# Editing a minibinder against a phage tail assembly chaperone-like domain

We begin with a 66-residue minibinder that lays two helices against its target, a bacterial protein containing a phage tail assembly chaperone-like domain.

The target sequence: MYVLAPNNVVQTWPYSIVQLRLDNPETSFPDNIYDPETVSDELLASYNVFPVAPTTAPAYNEQTQRVEEVNPTFDGSTWSEGWQIIALTPEQQQQKTETKAYEVRQERDKLLEKCDWTQLPDTPVDPAAWTTYRQNLRNVPQQAGFPWSVTWPIPPLT

The starting binder: QSRREQFRQAIEILFRAIREREYLEREIRKKGYISKRDQKLLQQLMKQEEKLLSEIFEFLLEELFQ

Co-folded model of the target and the binder:
Amino acid sequence: MYVLAPNNVVQTWPYSIVQLRLDNPETSFPDNIYDPETVSDELLASYNVFPVAPTTAPAYNEQTQRVEEVNPTFDGSTWSEGWQIIALTPEQQQQKTETKAYEVRQERDKLLEKCDWTQLPDTPVDPAAWTTYRQNLRNVPQQAGFPWSVTWPIPPLT
Amino acid sequence: QSRREQFRQAIEILFRAIREREYLEREIRKKGYISKRDQKLLQQLMKQEEKLLSEIFEFLLEELFQ
Repeated sequence: MYVLAPNNVVQTWPYSIVQLRLDNPETSFPDNIYDPETVSDELLASYNVFPVAPTTAPAYNEQTQRVEEVNPTFDGSTWSEGWQIIALTPEQQQQKTETKAYEVRQERDKLLEKCDWTQLPDTPVDPAAWTTYRQNLRNVPQQAGFPWSVTWPIPPLT
Repeated sequence: QSRREQFRQAIEILFRAIREREYLEREIRKKGYISKRDQKLLQQLMKQEEKLLSEIFEFLLEELFQ
């Protein structure tokens, strides 16, 4: 990935080698212009084109925040991917909480389905233990921390 | 630069843009979501492909009707 950054100020991001050729139609570029491993950094720099190093998005609170990619940053030697953490509005937080609640209920239902066989007659299981486990699963939405802080019951040994 | 050289370059640049777009589409499918950067890059590549196709078509029409 490249940035077009005259005087180290971002003009265009992202910026492709295809765009470089379209912006300079009278220039005959070398065949390796598309190869990031062999292309001359000095050649690209003469057109104000710089490689951008990938970075990991910062940690954020999924309940109250979102992350988005922004223009790359220059540290004096290297351009790197940039990130911004954005606070969610109360409406956005409510919508995120509703989505999380749906996801937790789906996981609970999946865990219940996995142990449906324990409810059949004559299965070689402890029926009291499995009834308790399944009731604890059904009660997950009633936990004080639901949906963001959930304690999952541990299934009985078989 | 001759007209033939410009035409050859336009074709080469077009095929390069197509390969880059196909690569990006495969990477999006592998990760399972599309970022704002991915959307911008797809739009840029599609716009570049349309421009190059139009230029190639105009060149072919000029050669045909000389």

On the binder's first helix, E12 and I13 meet target R21, R16 rests against target Y34, and A17 touches target V18. On its second, R37 forms salt bridges with target E69 and E81, K40 and L41 flank target P14, and Q48 and L52 reach target L22.

All structures and binding effects here are model predictions, and experiments might show something different. Each trial is compared with the best design so far, which we call the parent sequence.

## Trial 1: Q1→N

Given Q1→N, the model expects binding that is essentially unaltered. Neither amide holds a steady contact from this loop at the binder's tip, so shortening the side chain apparently costs nothing. We keep Q1.

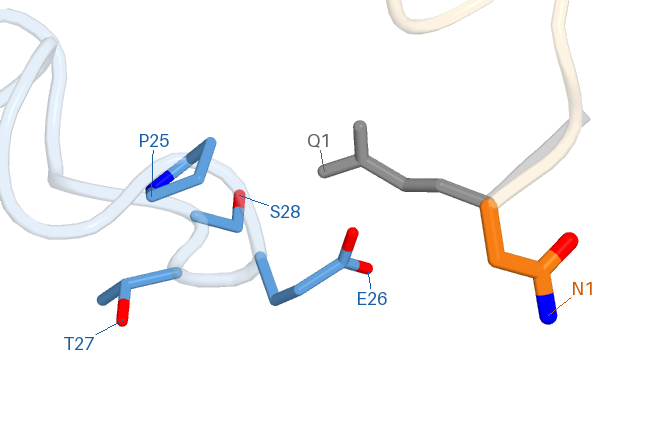
Q1→N with target P25, E26, T27 and S28, showing the old side chain in gray, the new one in orange and target residues in blue. Throughout, dashed lines are the polar contacts of just the one model drawn; the text follows the consensus of the predictions, so the two can differ.

## Trial 2: R16→M and K40→L

In the R16→M, K40→L variant, predicted recognition of the target is poorer. Binder R16 lies against target Y34 and binder K40 against target P14, and both trade a positive charge for a hydrophobic group. The model cannot place the variant reliably, so we cannot say which change hurts. Both are dropped.

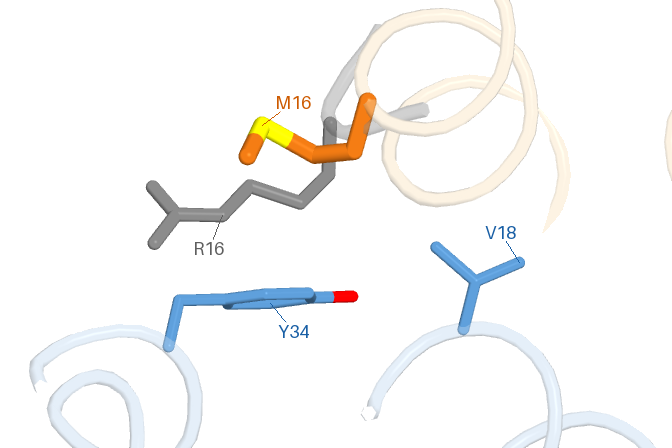
R16→M with target V18 and Y34.

## Trial 3: I13→Q and L41→S

Per the model, I13→Q with L41→S probably impairs recognition severely. In the parent sequence, I13 leans on target R21, while L41 covers target M1 and P14. The variant has no dependable placement, though losing nonpolar surface on both helices is a plausible cause. We keep neither edit.

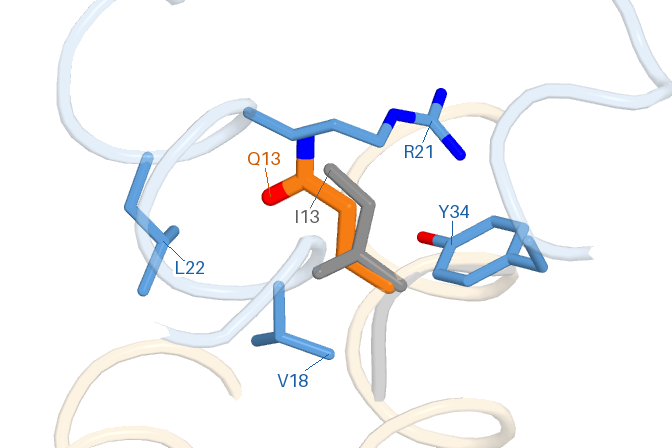
I13→Q, with the variant overlaid on the earlier design's pose, beside target V18, R21, L22 and Y34.

## Trial 4: K40→V and L52→Y

Carrying K40→V and L52→Y, the binder is predicted to interact more weakly than the parent sequence does. Valine may be too short to reach target P14 as K40 does, and tyrosine may be too bulky for L52's place against target L22. With the binding geometry uncertain, these remain guesses. The pair is set aside.

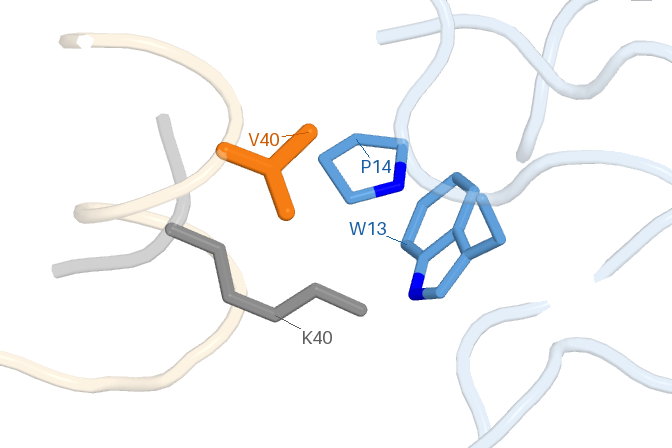
K40→V with target W13 and P14.

## Trial 5: S35→L

The predicted affinity of the S35→L variant comes out ahead. Serine, in the loop before the binder's second helix, has no lasting contact, whereas leucine reaches target W83. Binder R37 also gains a backbone hydrogen bond to target E69. A nonpolar side chain against the tryptophan ring may help seat this stretch, and the variant becomes our parent sequence.

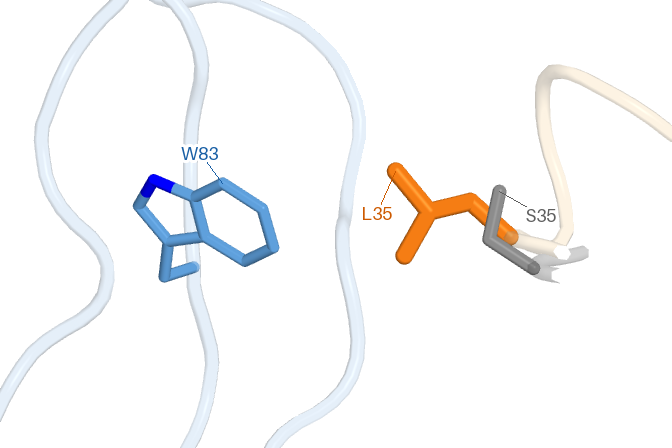
S35→L with target W83.

## Trial 6: R16→H and K36→L

Given R16→H and K36→L, the model expects improved binding. Histidine preserves the first helix's contact with target Y34, now ring against ring. At binder position 36, a salt bridge to target E68 gives way to a backbone hydrogen bond with target E69, while binder L52 loses touch with target L22.

That salt bridge therefore looks dispensable, perhaps because the starting design also puts K36 near the like-charged target R66. We cannot divide the credit, and both edits go forward.

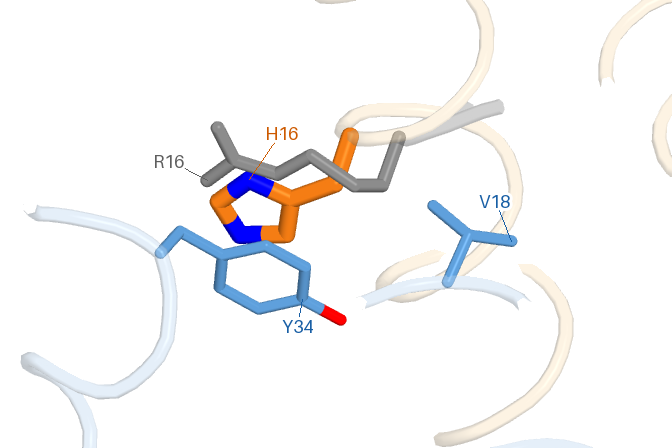
R16→H with target V18 and Y34.

## Trial 7: A17→E

In the A17→E variant, predicted recognition is much poorer. Glutamate touches target V18 just as alanine does, but brings bulk and charge to a nonpolar spot, probably at the cost of shedding water. Binder L36 loses its backbone bond to target E69. New contacts from binder L41 to target P14 and binder Q44 to target S16 do not compensate, so A17 stays.

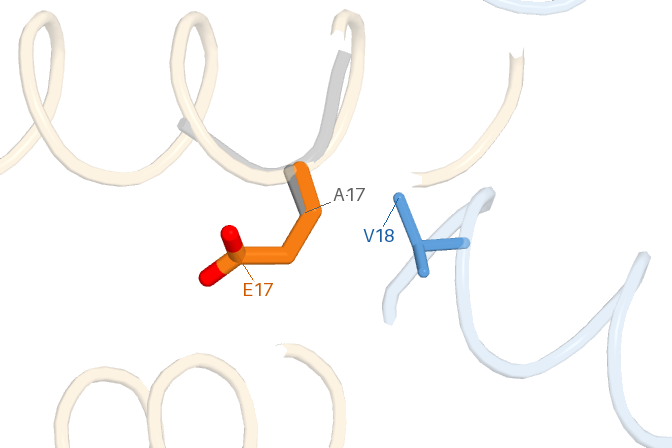
A17→E with target V18.

## Trial 8: E12→D and I13→Y

Per the model, E12→D with I13→Y probably does major damage to recognition. Aspartate keeps the salt bridge to target R21, and tyrosine, like isoleucine, touches target R21 and L22. Farther off, binder L36 loses its bond to target E69. The local contacts do not explain so large a drop, and we discard the pair.

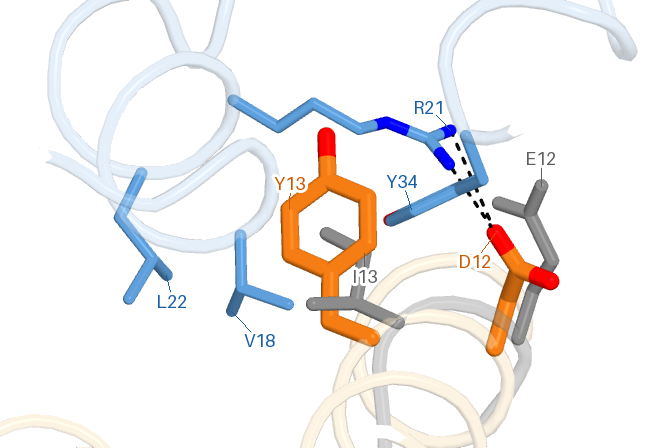
I13→Y and E12→D with target V18, R21, L22 and Y34.

## Trial 9: H16→Q and A17→Y

Carrying H16→Q and A17→Y, the binder forms a far weaker predicted interaction than the parent sequence. One edit removes the ring facing target Y34, and the other puts a large ring where a methyl group meets target V18. Crowding at position 17 would fit the glutamate result, but the edits come together and the model finds no trustworthy arrangement. Neither survives.

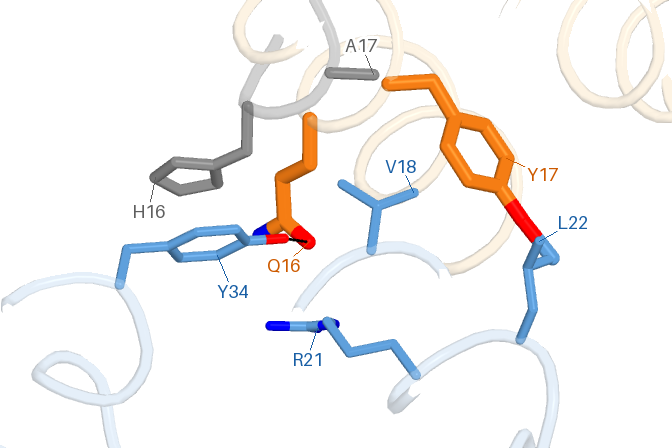
H16→Q and A17→Y with target V18, R21, L22 and Y34.

## Trial 10: L35→V and Q48→F

The predicted affinity of the L35→V, Q48→F variant comes out behind. The shorter valine no longer holds target W83, and binder L36 loses its backbone bond. Phenylalanine still touches target V18, Q19 and L22, but cannot make glutamine's hydrogen bond to Q19. Either edit could be responsible, and the parent sequence stands.

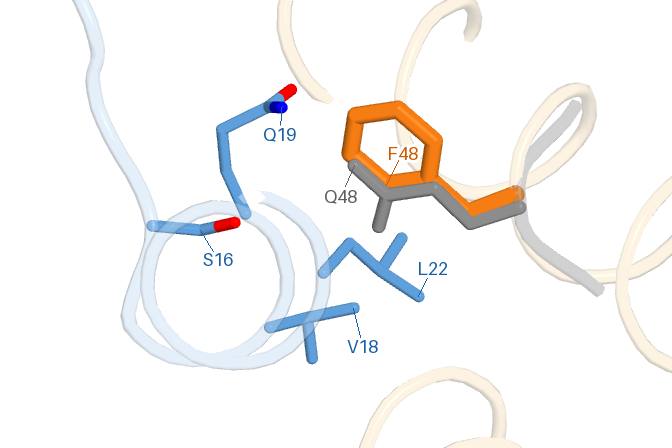
Q48→F with target S16, V18, Q19 and L22.

## Trial 11: E12→D and L53→R

Given E12→D and L53→R, the model expects about the same binding. Either acid pairs with target R21, and binder position 53 makes no steady contact as leucine or arginine. We adopt neither edit, but we learn something: since aspartate is tolerated here, I13→Y is the likelier culprit in trial 8.

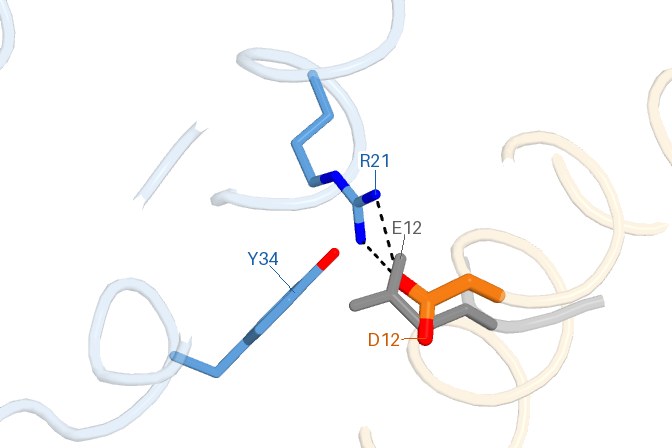
E12→D with target R21 and Y34.

## Trial 12: R37→I and L45→W

In the R37→I, L45→W variant, predicted recognition is far poorer. Binder R37 lies along target M1, W13 and P14 and pairs its charge with target E69 and E81, a pairing isoleucine cannot make. Tryptophan, meanwhile, may crowd target V18, which L45 touches. The variant's position is too uncertain to reveal new contacts, and both edits are dropped.

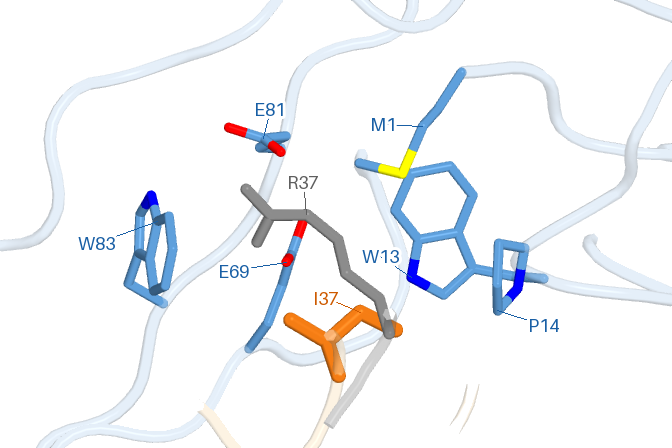
R37→I with target M1, W13, P14, E69, E81 and W83.

## Trial 13: I13→M and R37→M

Per the model, I13→M with R37→M probably impairs recognition. At binder position 13, methionine keeps target R21 and L22 and adds V18. At 37, it still touches target W13, P14 and E69, but loses M1, the salt bridges and the backbone bond. Binder L36 also loses its bond, and scattered new contacts do not make up the difference. The missing charge is a reasonable suspect, though not isolated. The parent sequence stays.

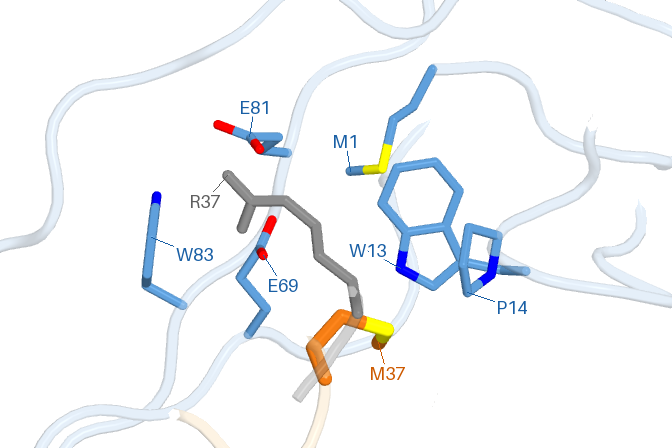
R37→M with target M1, W13, P14, E69, E81 and W83.

## Trial 14: Q48→A and F57→A

Carrying Q48→A and F57→A, the binder forms a stronger predicted interaction than the parent sequence. At 48, alanine gives up the hydrogen bond to target Q19 and only grazes target V18 and L22. Position 57 has no steady contact before or after.

Notice the neighbours, though: binder L41 gains contact with target P14, and binder Q44 hydrogen-bonds to target S16 and its backbone. Less bulk at 48 may let the second helix settle better, which would fit the phenylalanine result, but F57→A could contribute indirectly. We carry both forward.

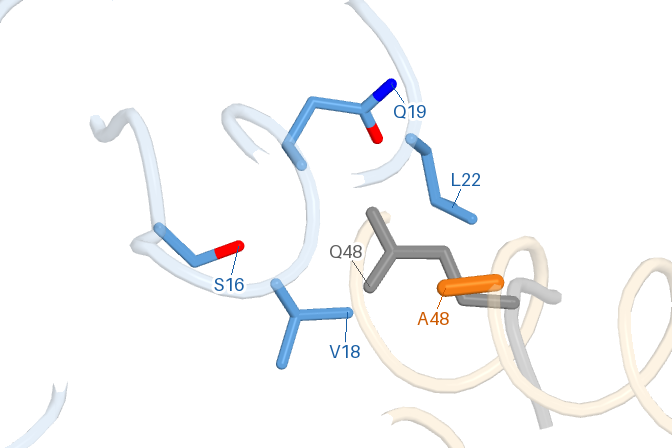
Q48→A with target S16, V18, Q19 and L22.

## Trial 15: R37→Y and Q44→G

The predicted affinity of the R37→Y, Q44→G variant comes out far behind. Tyrosine covers target M1, W13, P14 and E69, but the salt bridges go, as do the backbone bonds from binder positions 36 and 37. Glycine erases Q44's hydrogen bonds to target P14 and S16 and may loosen the helix. Either loss could matter, and we keep neither edit.

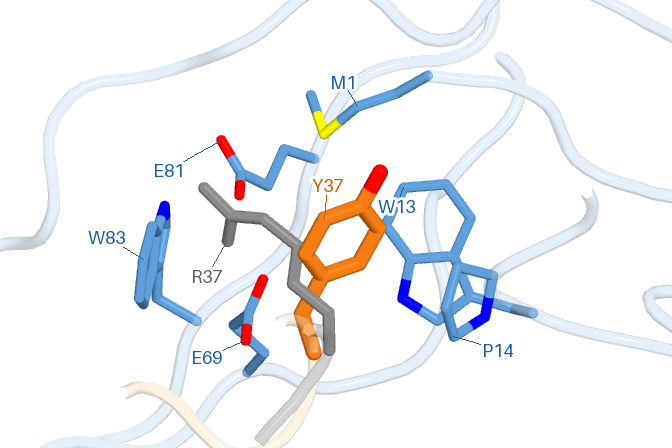
R37→Y with target M1, W13, P14, E69, E81 and W83.

## Trial 16: L53→R

Given L53→R alone, the model expects little change in binding. As in trial 11, neither side chain on this part of the second helix engages the target, so we retain leucine.

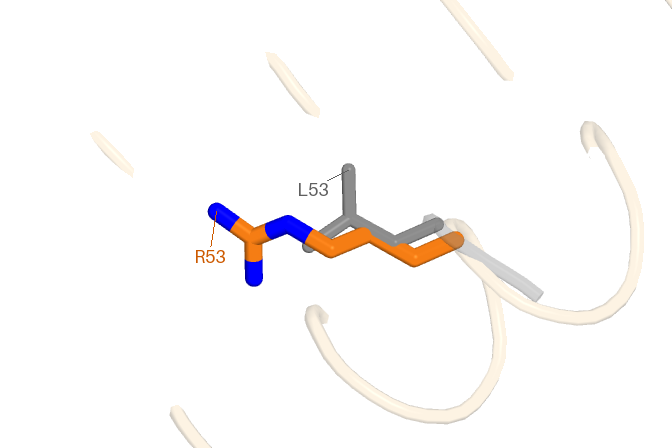
L53→R, with no target residue close enough to be drawn.

## What this target wants from a binder

The best design comes from trial 14 and carries R16→H, S35→L, K36→L, Q48→A and F57→A. It has a confidently modelled interface and is predicted to bind far better than the start.

Its sequence: QSRREQFRQAIEILFHAIREREYLEREIRKKGYILLRDQKLLQQLMKAEEKLLSEIAEFLLEELFQ

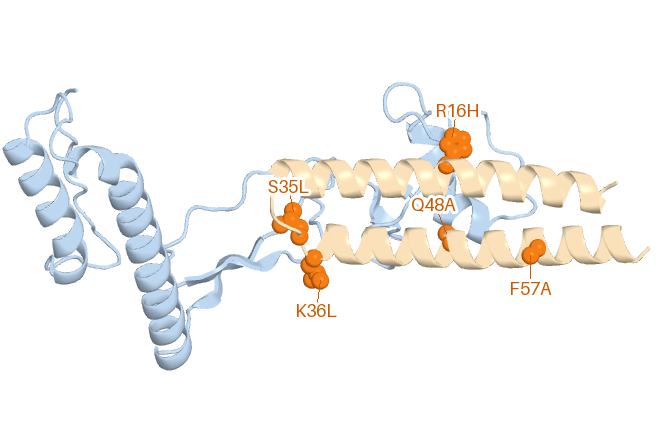
The whole final complex, with the target in pale blue, the binder in pale orange and side chains that differ from the start as orange spheres.

On the binder's first helix, the predictions favor an acid of either length at 12 and isoleucine at 13, both facing target R21. They also favor alanine at 17 against target V18, and accept histidine at 16 against target Y34.

Around the start of the second helix, they favor leucines at 35 and 36, although L35's contact with target W83 is not a steady feature of the final model. Arginine at 37 suits a patch that mixes nonpolar surface with target E69 and E81. Every variant replacing it fares worse, though each carries a second edit.

Farther along, the favored design keeps K40 and L41 against target P14, Q44 hydrogen-bonding to target P14 and S16, L45 against target V18 and L52 against target L22. It has small alanines at 48 and 57, while positions 1 and 53 tolerate the changes tried.

The clearest thing to avoid is glutamate at 17. Paired edits also argue against large aromatics at 13, 17, 45, 48 and 52, and against removing the charge at 37 or the hydrogen bonds at 44.